Nanobody design against an HTH LytTR-type domain

The target was the HTH LytTR-type domain-containing protein from Arcticibacterium luteifluviistationis.

Target sequence: MKILNQPKFLNQTEPSMISHLQASSNYTVLTMKNGKKLISAYHLKTFEILFSDEDFIRINRANLVNSSFIKRTVLSDHGIYIQLKNKEEILIPRRRKAMLQEKYPNLFTTSQTTL

Starting nanobody, numbered sequentially along the chain: QVQLQESGGGLVQAGGSLRLSCAASGNTSINLVTGWYRQAPGKERELVASILDERIIYYADSVKGRFTISRDNAKNTVYLQMNSLKPEDTAVYYCAAQEYYYDGSRIIIDVNYIYWGQGTQVTVSS

Here is the predicted structure of the unmutated complex.
């Protein structure tokens, strides 16, 4: 029998306070909009499910991002990135471009052509 | 400040063609990536095609080979030529644009600000 509870810190944390979540080895690092970091033993996929009704976007295997924290799309010779409000850049994997463009068209008004 | 005005929508039989136009006015000296979106009743808005320049063009899989996006810079107008129309193409078609700029060799687009047109109805009868 597995008894899974949501992480206890979510009892006092609104999802809107989270800027992004990053997978790190066997745990998830949650970065708050104020820059504070929280560590959870739950996998990133658990949070993707818990936040499925929220405005979070799974960019790649390691990154789940609050859409309100995304600032820009960057087209470069090395691929397409999103830029967060803290200037961190996250690569959009080639295999996810079409899906993300379909679901989140505001990220991808531009061509999917890589330079 | 940029204003977008769509035209060219209407009623057409399946297999027919329409050409949508998106005329930009206001501050037209800025760099714009322009796209066509559509929204059918009860569905989410979807990106159909977009153009940054003649080399950077996107088409949704559902319209590839049937739709062509193009730009006339002299008229500040983006066109969507829609051929072989199907009833599934019935929707309100919206023109949208975002400013872009270069940072070195990179192209930067602000995802939180979009200019929108008012929409034009396309109805494809069977």
């Amino acid at each position: 029998m597995k008894i899974l509870n949501q992480p206890k810190f979510l009892n006092q944390t609104e999802p809107s306070m989270i800027s992004h979540l990053q997978a790190s080895s066997n745990y998830t690092v949650l970065t708050m909009k104020n820059g504070k970091k929280l560590i959870s033993a739950y996998h990133l996929k658990t949070f993707e499910i818990l936040f499925s009704d929220e405005d979070f976007i799974r960019i790649n295997r390691a990154n789940l991002v609050n859409s309100s924290f995304i600032k820009r799309t960057v087209l470069s010779d090395h691929g397409i990135y999103i830029q967060l409000k803290n200037k961190e850049e996250i690569l959009i994997p080639r295999r996810r471009k079409a899906m993300l463009q379909e679901k989140y068209p505001n990220l991808f008004t531009t061509s999917q052509t890589t330079l | 400040q940029v204003q977008l005005q769509e035209s060219g929508g209407g009623l057409v039989q399946a297999g027919g063609s329409l050409r949508l136009s998106c005329a930009a006015s206001g501050n037209t000296s800025i760099n714009l990536v322009t796209g066509w979106y559509r929204q059918a009743p009860g569905k989410e808005r979807e990106l159909v095609a977009s153009i940054l320049d003649e080399r950077i063009i996107y088409y949704a899989d559902s319209v590839k080979g049937r739709f062509t996006i193009s730009r006339d810079n002299a008229k500040n107008t983006v066109y969507l030529q829609m051929n072989s129309l199907k009833p599934e193409d019935t929707a309100v078609y919206y023109c949208a644009a975002q400013e872009y700029y270069y940072d070195g060799s990179r192209i930067i687009i602000d995802v939180n600000y979009i200019y929108w047109g008012q929409g034009t109805q396309v109805t494809v009868s069977s």

All structures and binding effects described here came from computation, not measurement.

The first variant changed binder glutamine 98 to leucine in CDR3. The glutamine had hydrogen-bonded to target Thr109 and the backbone of target Asn106. The mutation was predicted to boost binding, and this variant became the reference. Leucine only grazed those residues, while binder Asn112 gained a hydrogen bond to the backbone of target Lys71. The glutamine's bonds may not have repaid the cost of shedding its water.

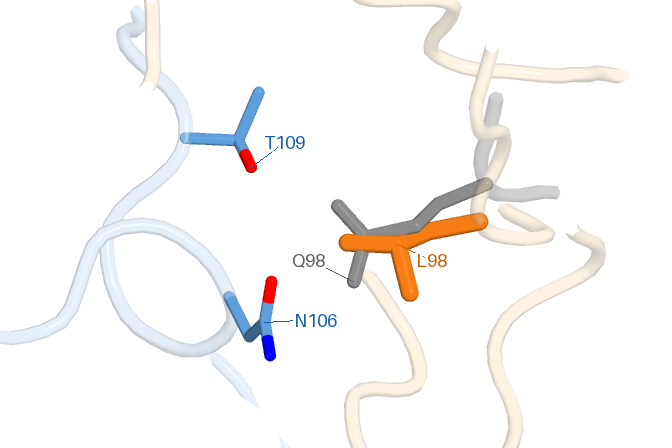
Glutamine 98 to leucine near target Asn106 and Thr109, with the old side chain gray, the new one orange and target residues blue. Throughout, dashed lines are the polar contacts of just the one model drawn; some don't hold up in repeat predictions, and the text doesn't count them.

Next came isoleucine 109 to arginine in CDR3. The isoleucine had rested against target Leu75 and paired its backbone with target Thr73. This variant came out far behind in the prediction. It could not be placed reliably on the target, perhaps because a long, charged side chain suited the nonpolar Leu75 surface poorly.

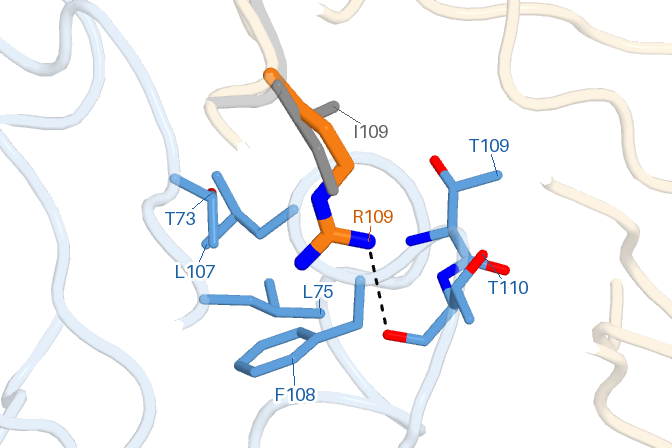
Isoleucine 109 to arginine near target Thr73 and Leu75.

The neighboring mutation, isoleucine 108 to aspartate, replaced a side chain lying against target Arg72 and Val74. It was predicted to impair binding severely, and no dependable complex emerged. Aspartate might have paired with the arginine, but covering the valine and the arginine's hydrocarbon stem probably mattered more.

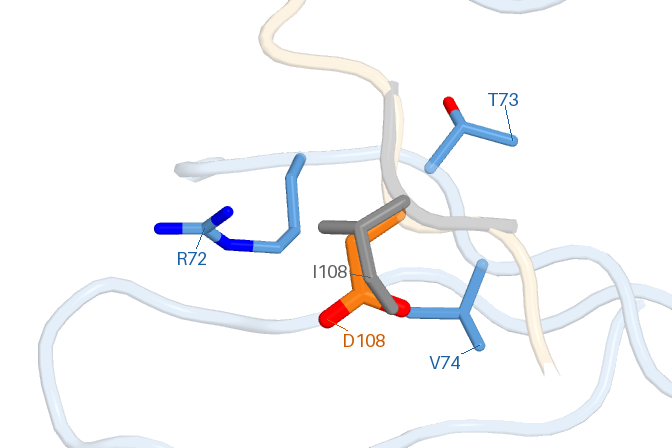
Isoleucine 108 to aspartate near target Arg72 and Val74.

Another CDR3 variant changed valine 111 to aspartate. The valine had nestled among target Ile70, Arg72 and Leu107, with a backbone hydrogen bond to target Lys71. The variant was predicted to bind far worse. Its placement was uncertain, and the likely problem was burying a charge in a largely hydrophobic site.

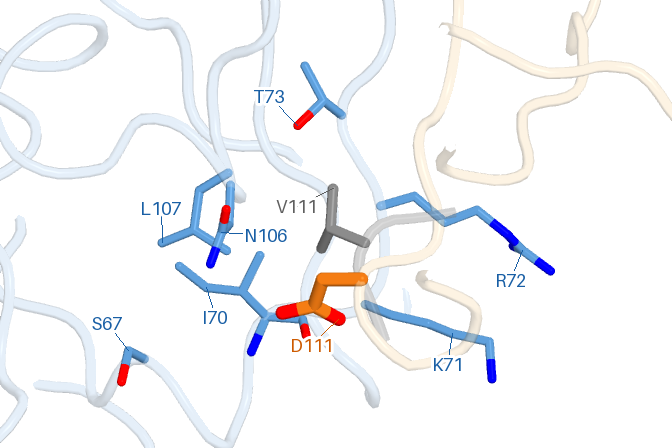
Valine 111 to aspartate, laid onto the reference pose, near target Ile70, Arg72 and Leu107.

One variant combined isoleucine 57 to alanine in CDR2 with arginine 106 to glutamine and isoleucine 108 to histidine. Binder Ile57 had only brushed target Thr113. Binder Arg106 had lain across target Val74 and Ser76 and formed a salt bridge with Glu89, while binder Ile108 covered target Arg72 and Val74. The set was predicted to diminish binding greatly and gave no trustworthy pose. Losing the salt bridge or the nonpolar cover could have contributed, but the effects were inseparable.

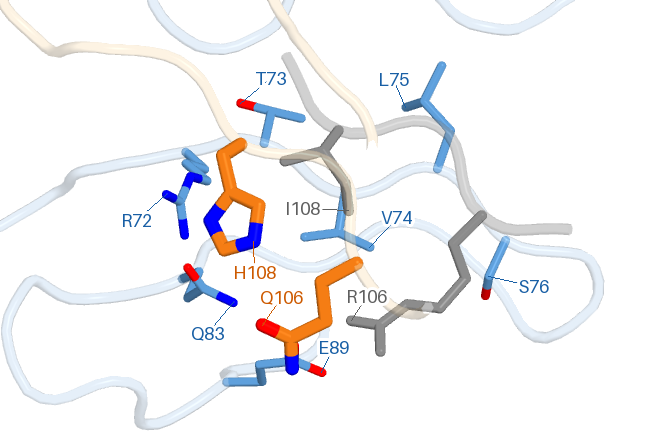
Arginine 106 to glutamine and isoleucine 108 to histidine, laid onto the reference pose, near target Arg72, Val74 and Glu89.

The light contact with target Thr113 was altered again by isoleucine 57 to phenylalanine, this time alone. The variant came out ahead in the prediction and became the reference. Phe57 made a backbone hydrogen bond with target Gln112, while binder Ile56 settled against target Leu75 and binder Leu98 against target Thr109. Since a backbone bond needs no particular side chain, the ring may have helped indirectly, by seating CDR2 against the target's C-terminal tail.

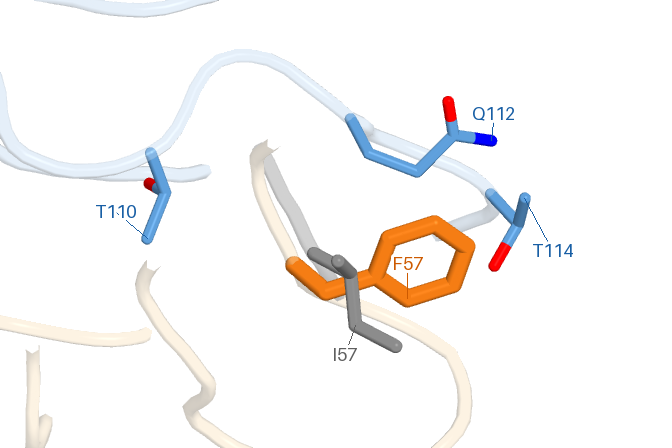
Isoleucine 57 to phenylalanine near target Gln112 and Thr114.

Isoleucine 109 to glutamine revisited the binder residue that touched target Leu75 and paired with Thr73. This variant was predicted to bind much worse. Glutamine kept both contacts and added a hydrogen bond to the backbone of target Thr109, but binder Ile56 and Ile107 lost their packing on target Leu75. Together with the arginine result, this suggested that position 109 supported a hydrophobic cluster that polar side chains disrupted.

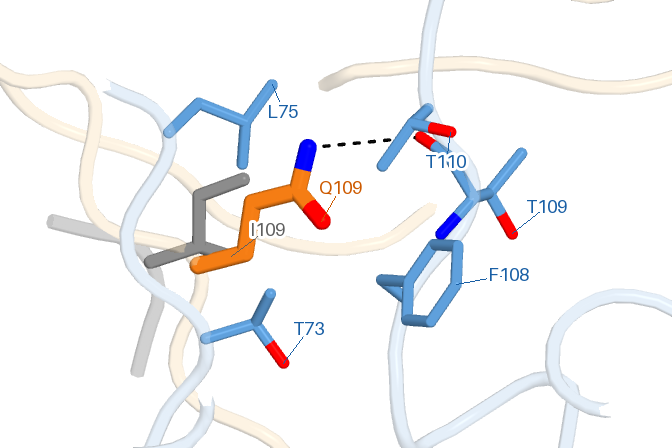
Isoleucine 109 to glutamine near target Thr73, Leu75 and Thr109.

The next variant carried isoleucine 56 to tyrosine, tyrosine 58 to asparagine and serine 105 to lysine. In CDR2, Ile56 had contacted target Leu75 and Thr110, and Tyr58 had leaned on target Gln101. In CDR3, Ser105 had skimmed target Leu75. Together they were predicted to impair binding. Tyr56 retained only the Leu75 contact, Asn58 scarcely reached the target, and Lys105 found no stable partner. Binder Leu47 and Ser50 also lost interactions with target Thr109, suggesting a loosened hold on the tail, though no single mutation could be blamed.

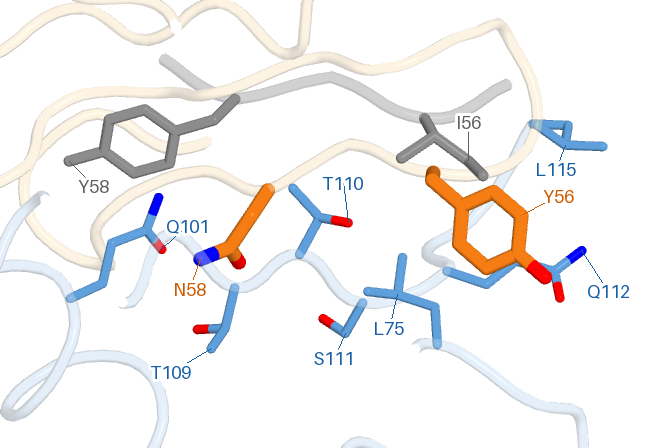
Isoleucine 56 to tyrosine and tyrosine 58 to asparagine near target Leu75, Gln101 and Thr110.

In CDR1, threonine 28 to glycine removed a side chain with no lasting target contact. Predicted binding was essentially unchanged, and the reference was kept. Glycine made no steady contact either. The backbone bond between binder Phe57 and target Gln112 disappeared, so that bond was probably not essential.

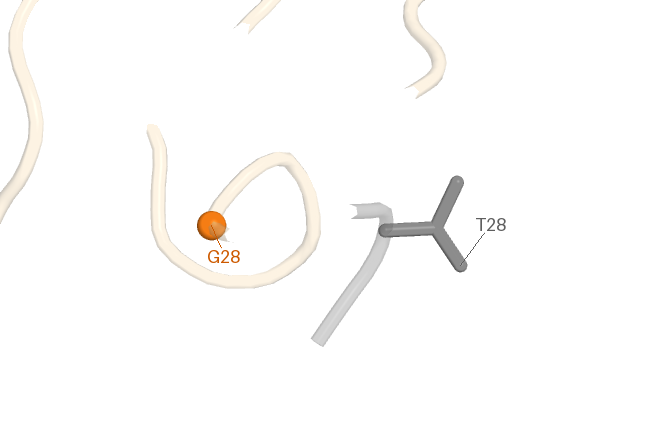
Threonine 28 to glycine, with the old binder laid onto the new pose and no target residue close enough to draw.

Isoleucine 56 to methionine, leucine 98 to tyrosine and arginine 106 to lysine were then tried together. Binder Ile56 had touched target Leu75 and Thr110, binder Leu98 target Thr109, and binder Arg106 target Val74, Ser76 and Glu89. The combination came out far behind in the prediction, without a reliable pose. Lysine preserved the charge but not arginine's reach, and tyrosine may have crowded position 98. Neither explanation was tested separately.

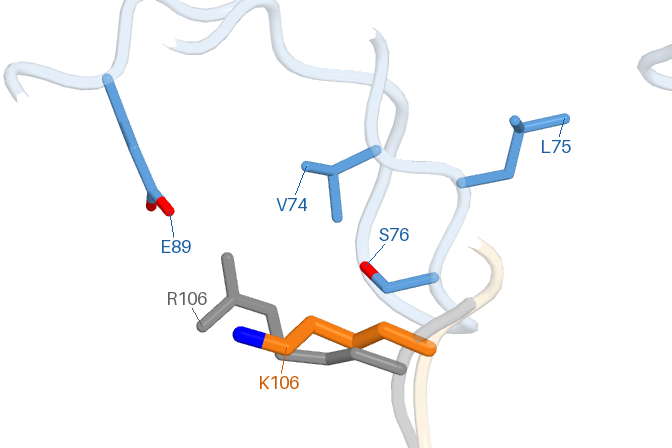
Arginine 106 to lysine near target Val74, Ser76 and Glu89.

Isoleucine 108 to valine shortened the side chain covering target Arg72 and Val74. The variant was predicted to bind about as well as the reference and was not carried forward. Valine kept both contacts. Set beside the aspartate result, this suggested that a branched, nonpolar side chain mattered more than its exact length.

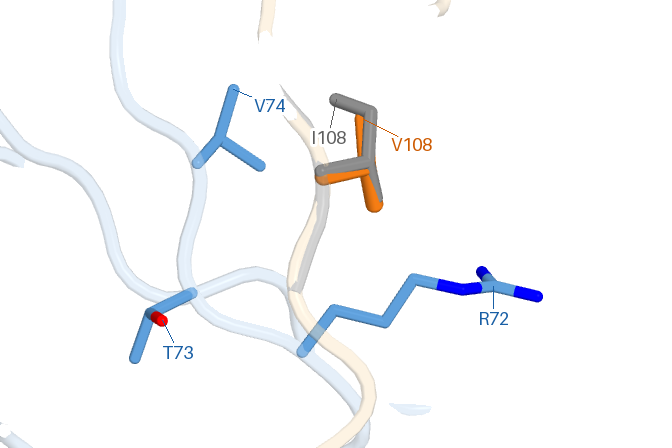
Isoleucine 108 to valine near target Arg72 and Val74.

In CDR2, leucine 52 to phenylalanine changed a residue that only just reached target Leu75. The mutation was predicted to diminish binding sharply. No convincing complex formed in the model. The old contact was too slight to explain this, although the ring may have crowded neighboring binder residues.

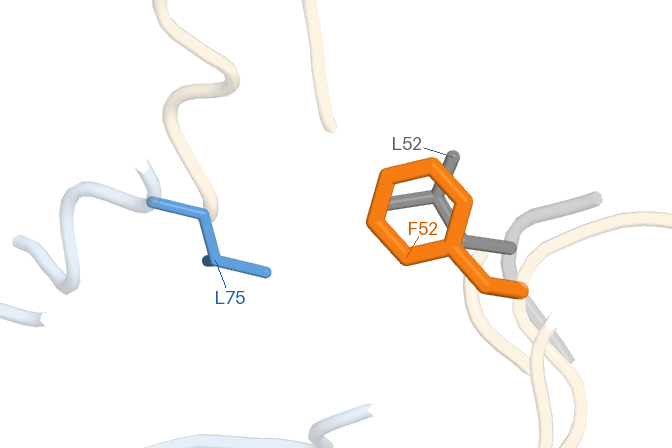
Leucine 52 to phenylalanine near target Leu75.

Serine 105 to threonine altered another binder residue at the fringe of target Leu75. It made no appreciable difference to predicted binding, and the reference stood. Threonine had no consistent target contact, as expected of a peripheral position.

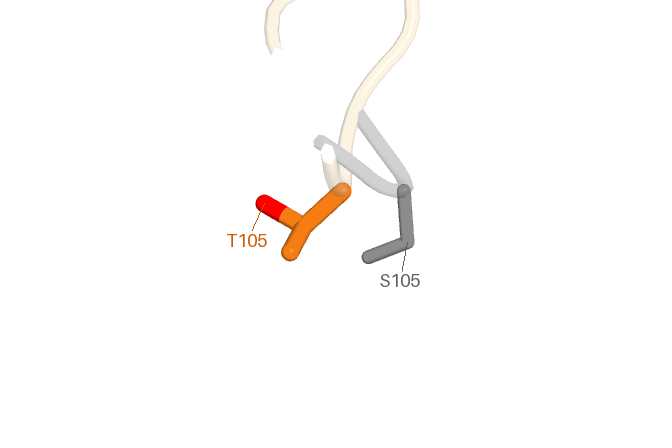
Serine 105 to threonine, with no target residue close enough to draw.

A further variant combined serine 50 to glutamine in CDR2 with isoleucine 107 to valine and aspartate 110 to alanine in CDR3. Binder Ser50 had hydrogen-bonded to the backbone of target Thr109. Binder Ile107 had both backbone pairing and side-chain contact with target Leu75, and binder Asp110 had grazed target Lys71 and Arg72. The variant was predicted to bind far worse. Val107 and Ala110 kept similar contacts, and Gln50 still bonded to target Thr109, but binder Leu47 and Ile56 lost their packing. The longer glutamine may have displaced the tail, though the other mutations could also have been responsible.

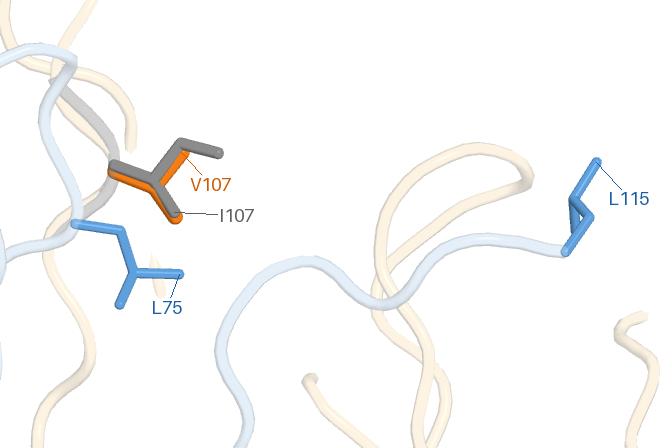
Isoleucine 107 to valine near target Leu75 and Leu115.

Valine 111 to proline replaced the binder residue that paired with the backbone of target Lys71 and touched Arg72 and Leu107. It was predicted to impair binding heavily, leaving the pose unresolved. Proline lacks a backbone amide hydrogen and restricts the chain, so it probably broke the pairing between CDR3 and the target strand.

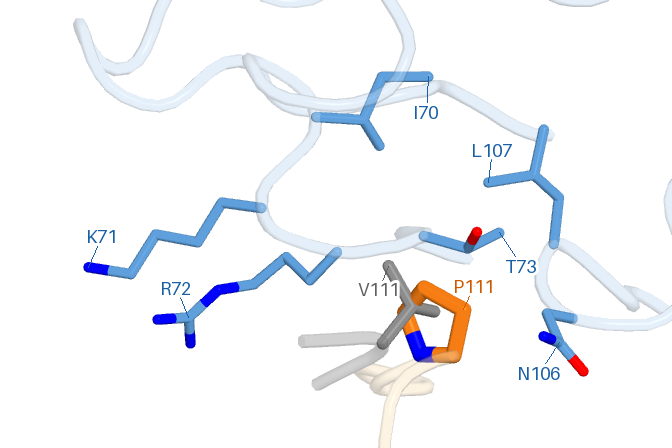
Valine 111 to proline near target Lys71, Arg72 and Leu107.

Three CDR3 mutations followed: glutamate 99 to arginine, tyrosine 101 to phenylalanine and asparagine 112 to glutamate. Binder Glu99 had no steady target contact, Tyr101 had hydrogen-bonded to target Arg72, and Asn112 had bonded to the backbones of target Ile70 and Lys71. The set was predicted to improve binding and became the reference. Arg99 remained without a partner, Phe101 lay against target Arg72, and Glu112 formed salt bridges with target Lys71 and Lys85. Charge pairing was a plausible source of the gain, but no mutation was tested alone.

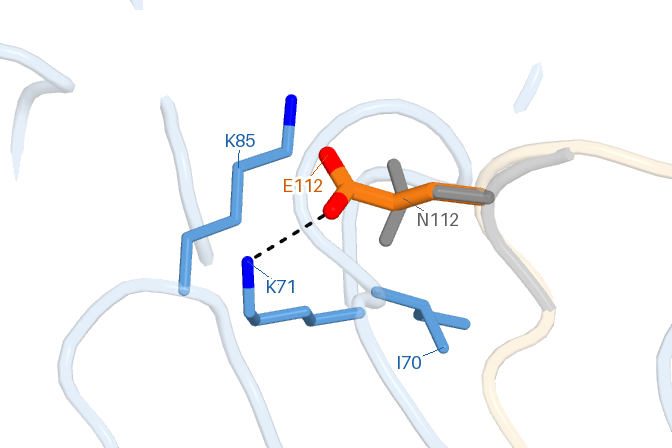
Asparagine 112 to glutamate near target Ile70, Lys71 and Lys85.

Aspartate 110 to threonine changed the binder residue lightly touching target Lys71 and Arg72. This variant came out behind in the prediction. Threonine made similarly faint contacts, but binder Glu112 lost both salt bridges. The aspartate may have helped to position the loop or to balance this positive patch.

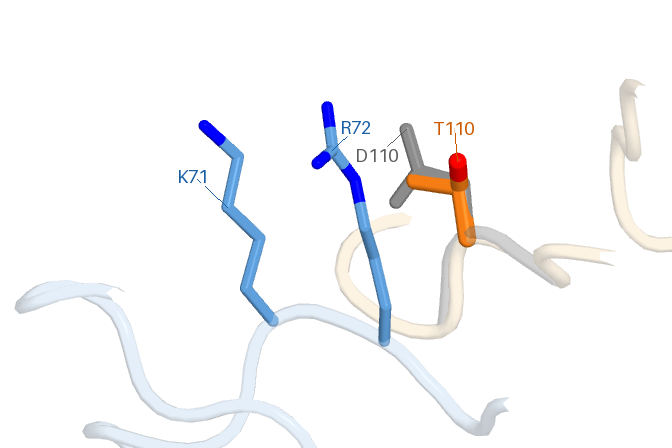
Aspartate 110 to threonine near target Lys71 and Arg72.

The best design was therefore the last reference, carrying Phe57, Leu98, Arg99, Phe101 and Glu112. It was predicted to bind far better than the starting nanobody, with a confidently modelled interface.

Final sequence: QVQLQESGGGLVQAGGSLRLSCAASGNTSINLVTGWYRQAPGKERELVASILDERIFYYADSVKGRFTISRDNAKNTVYLQMNSLKPEDTAVYYCAALRYFYDGSRIIIDVEYIYWGQGTQVTVSS

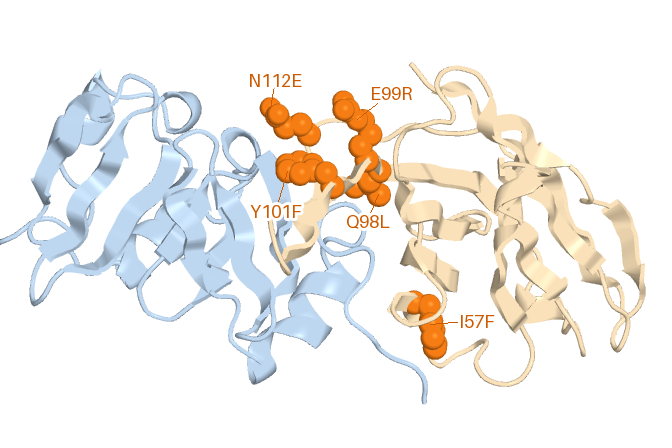
The final complex, with the target pale blue, the binder pale orange and side chains that differ from the start as orange spheres.

Overall, the predictions favored a CDR3 that paired its backbone with target Lys71, Thr73 and Leu75 through binder positions 111, 109 and 107. They favored branched hydrophobic side chains along this stretch: isoleucine at 109, valine at 111 and either at 108. Charge fitted at the ends, with binder Arg106 facing target Glu89 and binder Asp110 and Glu112 near target Lys71. Against the target's C-terminal region, the preferred binder had leucine at 98 and phenylalanine at 57, and retained Tyr37, Leu47, Ser50 and Tyr58. The predictions argued against charged or polar replacements at binder positions 108, 109 and 111, proline at 111 and phenylalanine at 52, even where a new hydrogen bond or charge pair looked possible.